Designing a nanobody against a bacterial DUF4258 domain-containing protein

Target, a DUF4258 domain-containing protein from bacteria: MEINNIRDAVRDMRLVWNKHILERMMKRGVSREEVKQAILYGEIIEEYPNDYPFPSCLILYNHLRPLHIVAAYSEENRNAYIITAYIPDSDHFESDLKTRRVQ

Starting nanobody, numbered sequentially rather than by an antibody scheme: EVQLLESGGGLVQPGGSLRLSCAASGFTVDDYVMSWVRQAPGKGPEWVSGIHNPFGVSYYADSVKGRFTISRDNSKNTLYLQMNSLRAEDTAVYYCAKSVYEGGRLVMDYRGQGTLVTVSS

Nothing here comes from an assay: all structures and effects on binding are computed predictions.

1. D31T/R105Y/L106W changes two binder loops. In CDR1, Asp31 hydrogen-bonds to target His20. In CDR3, Leu106 rests on target Tyr52, while Arg105 forms a salt bridge with target Glu46 and lies against target Tyr48 and the like-charged Arg100. According to the structural model, the changes greatly decrease binding, so the starting design remains the parent sequence. No reliable bound arrangement emerges. Losing the salt bridge may contribute, but the three changes cannot be separated.

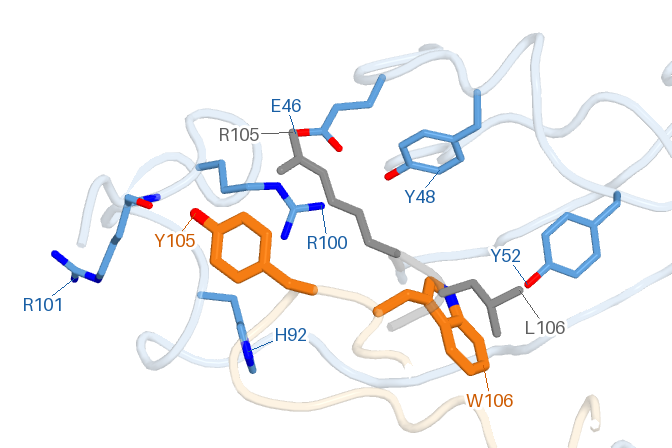
R105Y and L106W laid onto the parent's pose, with old side chains gray, new ones orange and target residues, including Glu46, Tyr48, Tyr52 and Arg100, blue. Here and below, any dashes link polar atoms that lie close in one sampled model; some don't hold up in repeat predictions, and the text doesn't count them.

2. F55I/R105P/M108R replaces binder Phe55, a CDR2 residue touching target Val16, Asn18, Tyr81 and Ile83, along with binder Arg105 and Met108, the latter without a lasting target contact. The variant's predicted affinity falls sharply, and its position on the target is uncertain. Proline removes a charge and restricts the backbone, which could distort CDR3, though the other changes may also matter.

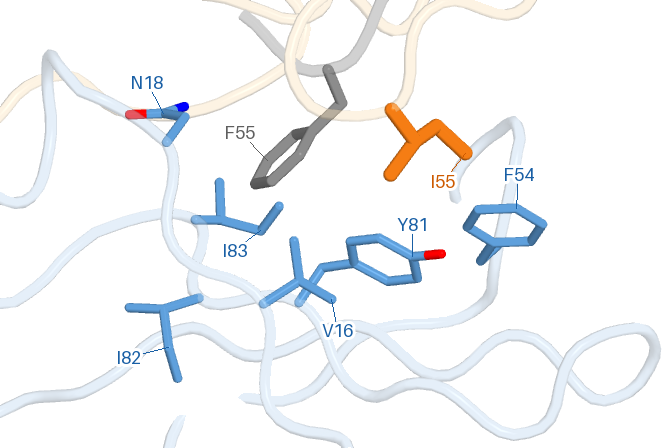
F55I beside target Val16, Asn18, Tyr81 and Ile83.

3. D30L/P54L/R105D alters binder Asp30, which grazes target His20, binder Pro54, which rests against that histidine, and the salt-bridging Arg105. The prediction is a large regression from the parent sequence, with no dependable complex. Aspartate at binder position 105 might repel target Glu46, although this design does not test that idea alone.

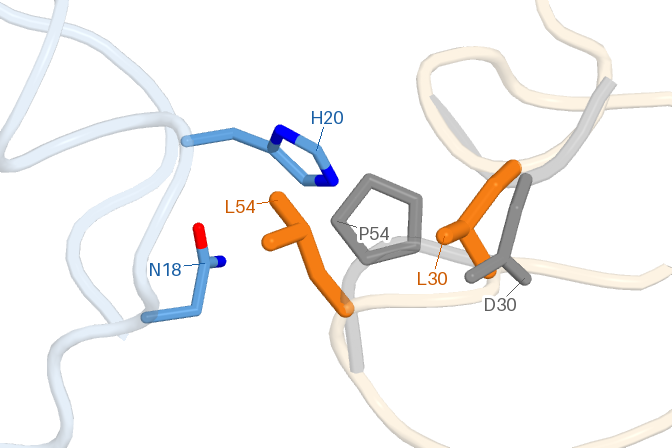
P54L and D30L laid onto the parent's pose, near target Asn18 and His20.

4. G104D adds a side chain at binder Gly104, which makes a backbone hydrogen bond to target Tyr86. The computed verdict is strongly destabilizing for binding. There are no trustworthy new contacts to inspect, but this single change accounts for the loss. Glycine fits tight spaces and unusual backbone angles, so aspartate probably crowds the interface or strains the loop.

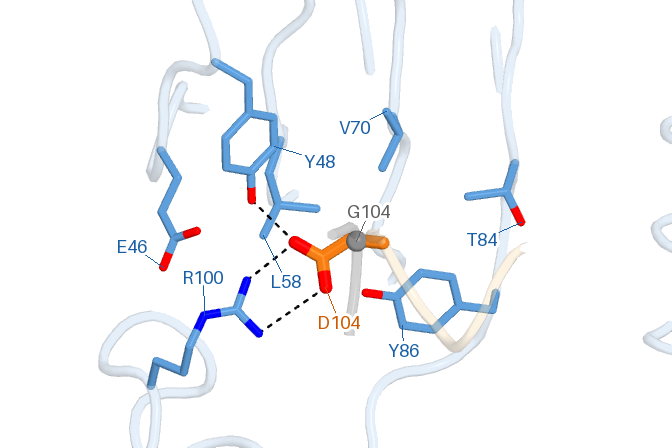
G104D among target Glu46, Tyr48, Leu58, Val70 and Tyr86.

5. G103K changes the neighbouring binder glycine, which makes a backbone hydrogen bond to target Arg100. In the model, this greatly decreases binding and leaves the nanobody without a convincing placement. Lysine may bring an unwelcome positive charge toward that arginine, or the turn may need glycine's flexibility.

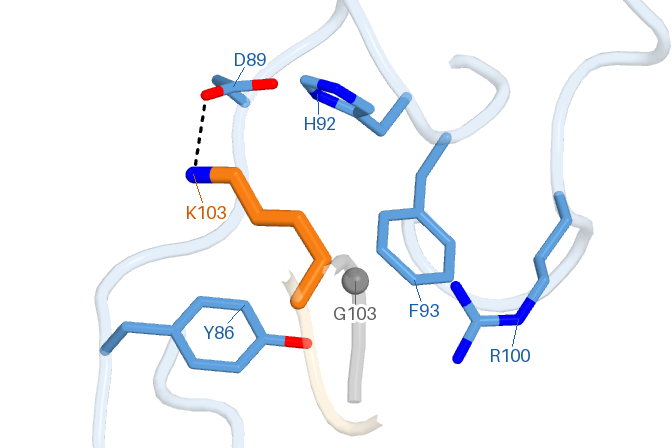
G103K near target Tyr86, His92, Phe93 and Arg100.

6. D31E/G104P/R105Y changes the binder residues that engage target His20, Tyr86 and Glu46, respectively. Predicted affinity drops steeply, and the complex is poorly defined. Rigid proline is plausibly a poor substitute for Gly104, in keeping with design 4, but the accompanying changes may share responsibility.

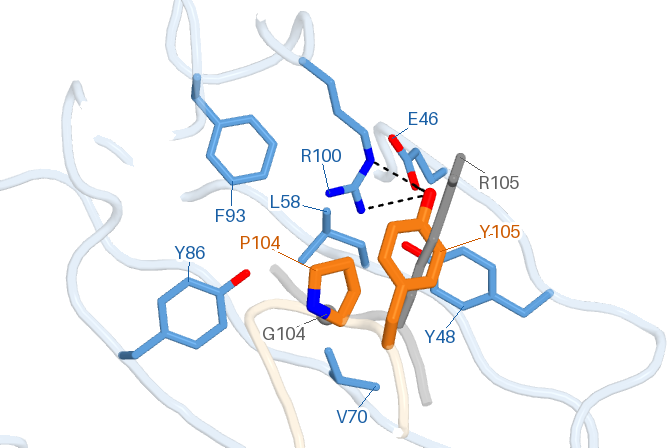
R105Y and G104P with target Glu46, Tyr48, Tyr86 and Arg100.

7. P54I replaces the binder's CDR2 proline, which lies against target His20. The prediction is an improvement on the parent sequence, and P54I is carried forward. Ile54 contacts target Asn18 and makes a backbone hydrogen bond to it. Unlike proline, isoleucine has a backbone NH and allows more freedom, which may help the loop settle. Binder Asp30 and Asp31 gain backbone hydrogen bonds to target His20 and Arg24, respectively. Binder Phe55 trades target Val16 and Asn18 for Pro53, which binder His52 stops touching.

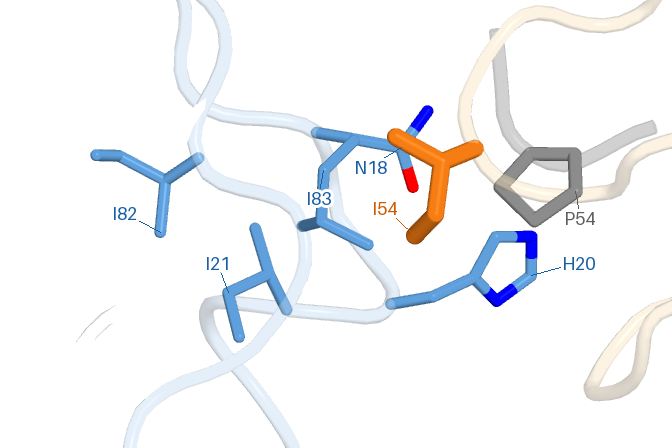
P54I beside target Asn18, His20, Ile21 and Ile83.

8. D30N/S58N/R105L removes two binder charges. Asp30 now forms a salt bridge with target Lys19 besides its bond to His20, Arg105 pairs with target Glu46, and binder Ser58 only brushes target Tyr52. The computed verdict is destabilizing for binding. Neither Asn30 nor Asn58 keeps a steady contact, while Leu105 still lies against target Tyr48 and Arg100. CDR3 also rearranges its backbone bonds, with binder Glu102 and Gly103 taking over target Arg100 and Tyr86. The two missing salt bridges are a plausible cause of the decline.

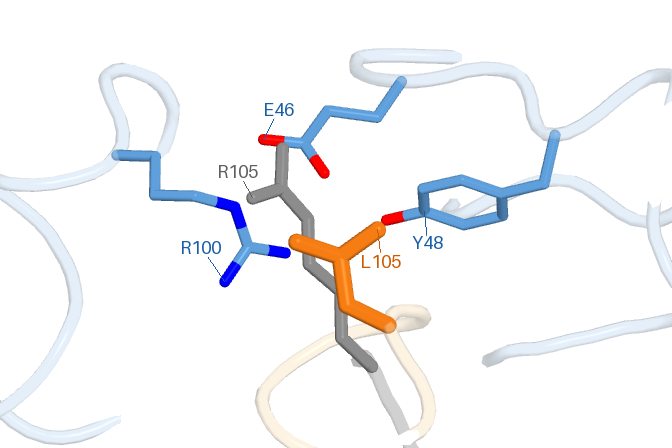
R105L with target Glu46, Tyr48 and Arg100.

9. V57L/Y59G/R105H alters binder Val57 and Tyr59, which cover target Pro53 and Tyr52, respectively, together with binder Arg105. According to the structural model, binding decreases greatly, with no reliable geometry to examine. Glycine removes the side chain facing Tyr52, and histidine is shorter than arginine and mostly uncharged, so two regions may suffer at once.

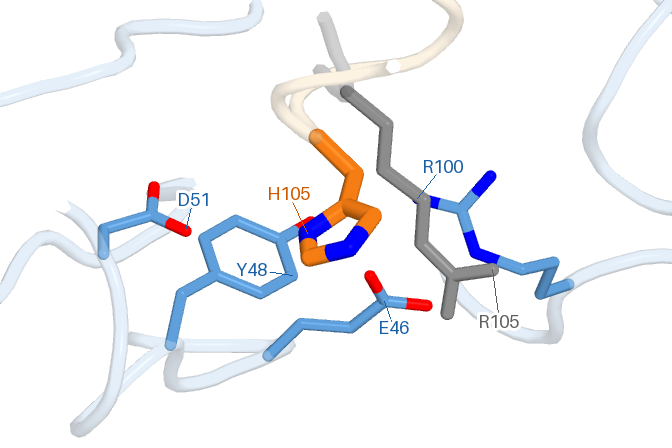
R105H near target Glu46, Tyr48, Asp51 and Arg100.

10. I54L/F55Y/R105W changes binder Ile54, which meets target Asn18, binder Phe55, now against target Pro53, Phe54, Tyr81 and Ile83, and binder Arg105. The variant's expected affinity is far lower, and it cannot be placed with confidence. A hydroxyl added to a largely nonpolar patch and the loss of arginine's charge are both possible causes.

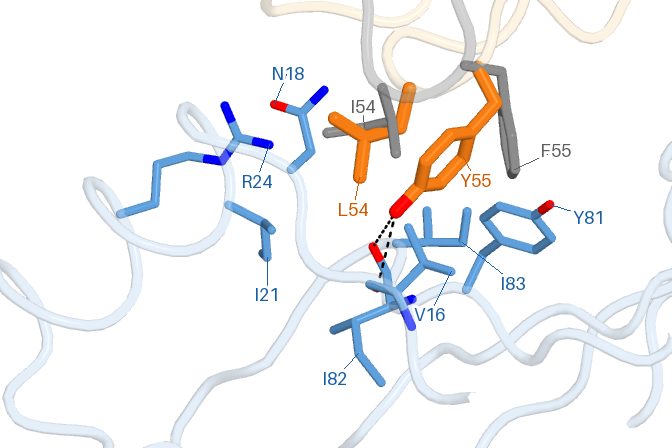
F55Y and I54L beside target Asn18, Ile21, Tyr81 and Ile83.

11. Y59V shrinks the binder side chain that rests on target Tyr52. The prediction is essentially no change from the parent sequence, which is kept. Val59 touches target Tyr52 and Pro53, binder Trp47 and His52 also reach Tyr52, and binder Phe55 reaches target Ala72. The aromatic ring appears dispensable here, and additional contacts do not necessarily make a better design.

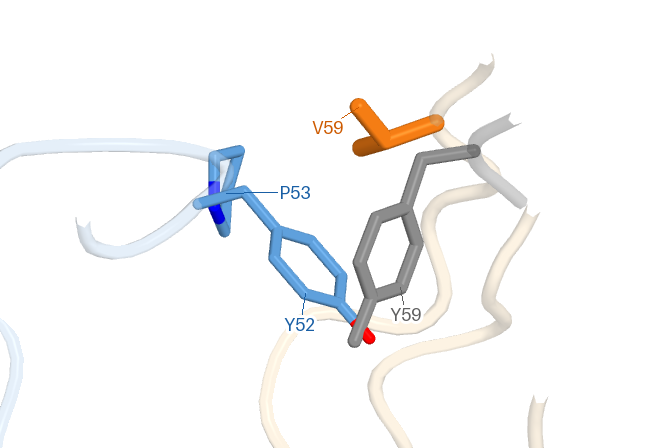
Y59V against target Tyr52 and Pro53.

12. F55W/G104F/R105I enlarges binder Phe55, in the patch around target Tyr81, and binder Gly104, at target Tyr86, while replacing the arginine paired with target Glu46. The combination is modelled as strongly destabilizing for binding. No credible complex results. Crowding at position 104 would fit the earlier glycine replacements, though it is not isolated here.

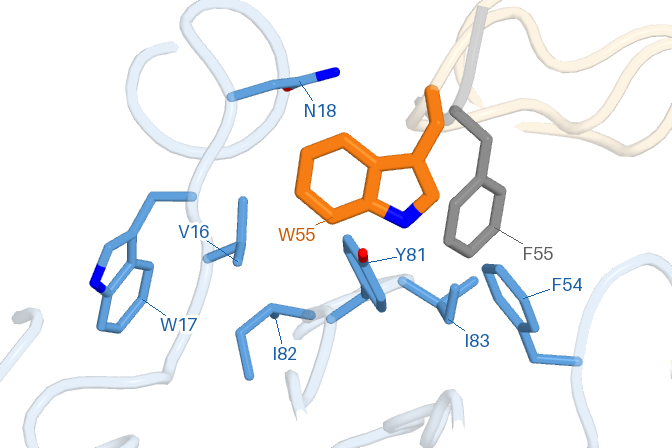
F55W among target Val16, Asn18, Phe54, Tyr81 and Ile83.

13. D30F/N53S/F55Y replaces binder Asp30, which engages target Lys19 and His20, binder Asn53, which skims target Asn18 and His20, and binder Phe55 in its nonpolar patch. The model indicates a large decrease in binding. The nanobody shifts, with Tyr55 hydrogen-bonding to the backbone of target Val16 and Ile82 and leaving target Pro53, Phe54 and Ile83. Phe30 touches His20 without a salt bridge, Ser53 has no stable partner, and binder Asp31 loses target Arg24. The new hydrogen bonds apparently fail to repay these losses.

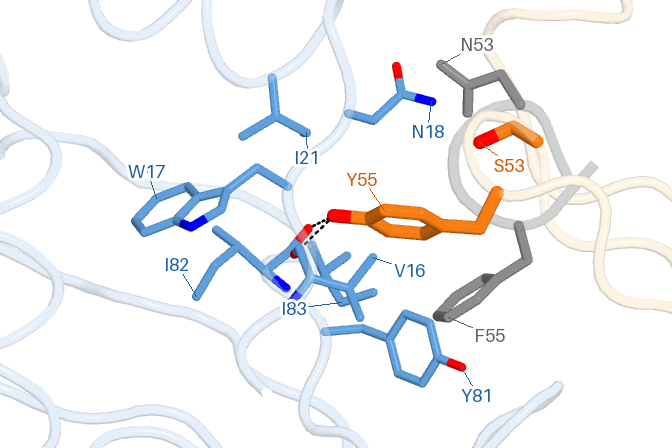
F55Y and N53S near target Val16, Trp17, Asn18, Tyr81 and Ile82.

14. Y59W enlarges the binder ring lying on target Tyr52. Predicted affinity is about maintained, and the parent sequence stays. Trp59 touches the same tyrosine. Since valine, tyrosine and tryptophan fare alike, this position seems to accept hydrophobic surfaces of quite different sizes.

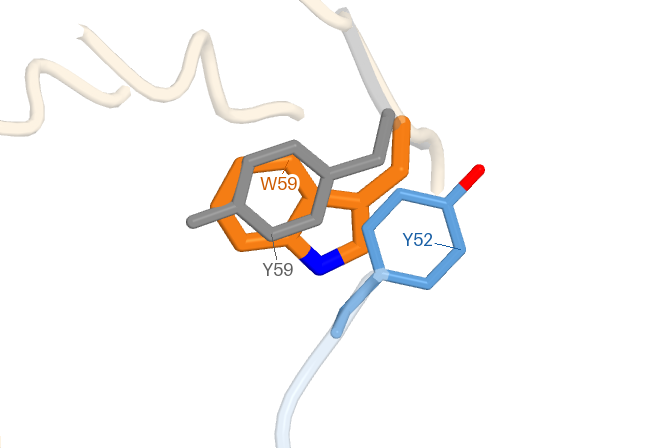
Y59W against target Tyr52.

15. F55I exchanges the binder ring contacting target Pro53, Phe54, Tyr81 and Ile83 for a smaller, branched side chain. The computed result is an improvement on the parent sequence, and F55I is carried forward with P54I. Ile55 keeps those partners. Binder His52 gains target Pro53 and Ile83, and binder Ile54 gains target His20, although binder Tyr101 loses target Thr84. Less bulk probably lets CDR2 sit closer. Design 2 included the same change, so its loss likely reflects the accompanying changes or its different parent.

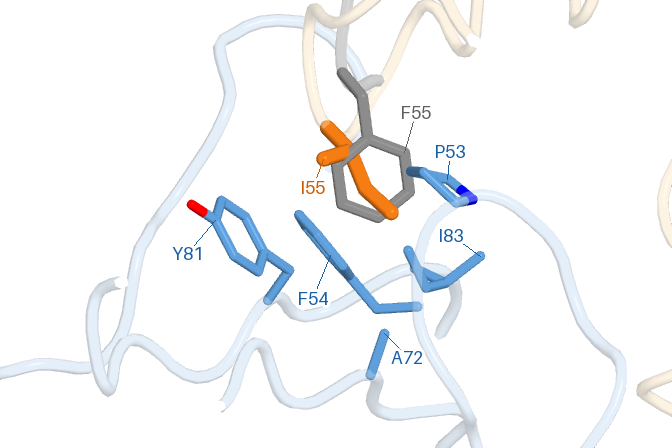
F55I among target Pro53, Phe54, Ala72, Tyr81 and Ile83.

16. Y59L/G104D/R105P changes binder Tyr59, now on target Tyr52 and Pro53, and the CDR3 pair that engages target Tyr86 and Glu46. The predicted effect on binding is strongly destabilizing, and the bound arrangement is unresolved. Position 59 has tolerated other hydrophobic residues, whereas G104D alone is damaging, so the CDR3 changes are the likelier cause.

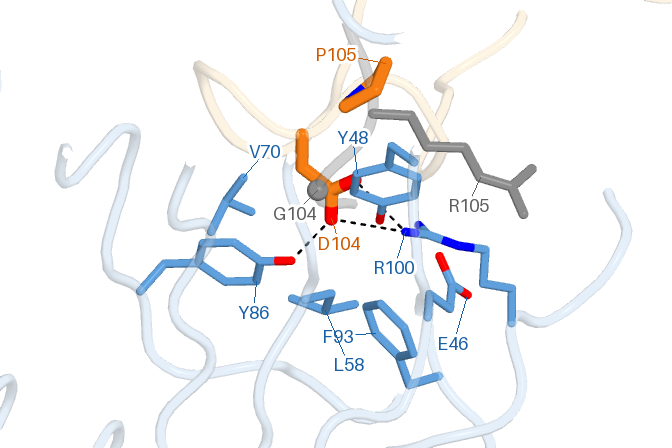
G104D and R105P with target Glu46, Tyr48, Tyr86 and Arg100.

17. V57M/Y59V/Y101R changes binder Val57, on target Pro53, binder Tyr59, on target Tyr52 and Pro53, and binder Tyr101, on target Ile83. According to the structural model, binding increases, and all three changes are kept. Met57 spans target Pro53 and Phe54, Val59 retains its predecessor's partners, and Arg101 forms a salt bridge with target Asp51. Binder Val33, Ile54 and Glu102 gain contacts with target Tyr52, Asn18 and His92, respectively, while binder Asp30 loses its bond to target His20 and Ile54 its contact there. Y59V alone was about neutral on an earlier parent, so methionine's reach, the new charge pair or both probably explain the gain.

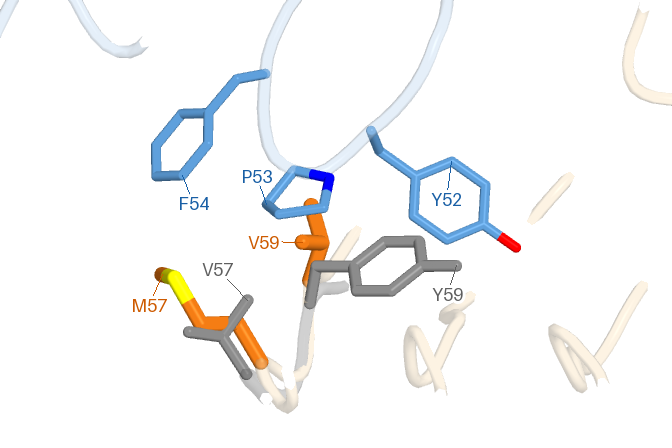
Y59V and V57M beside target Tyr52, Pro53 and Phe54.

The best design overall carries P54I/F55I/V57M/Y59V/Y101R. Its interface is modelled with confidence, and it is predicted to bind far better than the start.

Final nanobody: EVQLLESGGGLVQPGGSLRLSCAASGFTVDDYVMSWVRQAPGKGPEWVSGIHNIIGMSVYADSVKGRFTISRDNSKNTLYLQMNSLRAEDTAVYYCAKSVREGGRLVMDYRGQGTLVTVSS

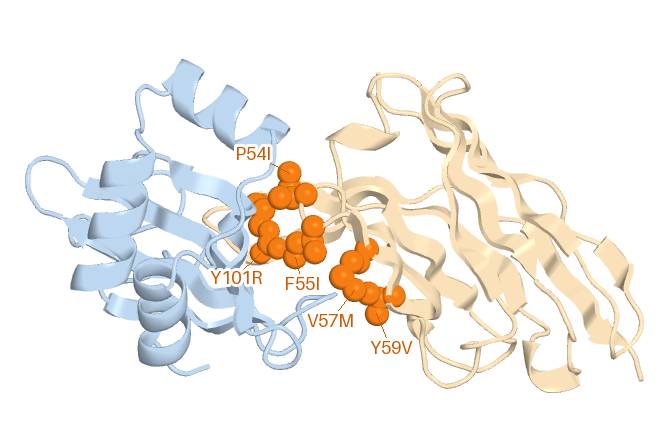
The whole final complex, with the target pale blue, the binder pale orange and side chains that differ from the start as orange spheres.

Against this target, the predictions favor a CDR2 with aliphatic side chains. The clearest evidence is for isoleucine at binder positions 54 and 55, each tested alone: the first meets target Asn18, Ile21 and Ile83, and the second covers target Pro53, Phe54, Tyr81 and Ile83. Binder position 59 accepts small or large hydrophobic residues against target Tyr52. Binder Met57, reaching target Phe54, and Arg101, paired with target Asp51, are favored as part of a combination whose separate contributions are unknown.

In CDR3, the predictions favor keeping binder Gly103 and Gly104, with their backbone bonds to target Arg100 and Tyr86. Binder Arg105 is also worth retaining, since every design replacing it fares worse, although none changes it alone. In the final model it lies against target Tyr48 and Arg100 and makes a backbone bond to Tyr48, without the earlier Glu46 salt bridge, so its value may extend beyond charge. The changes to avoid are side chains added at the two glycines and, on weaker evidence from combined changes, proline in this turn, larger aromatics at position 55 and removal of binder Asp30.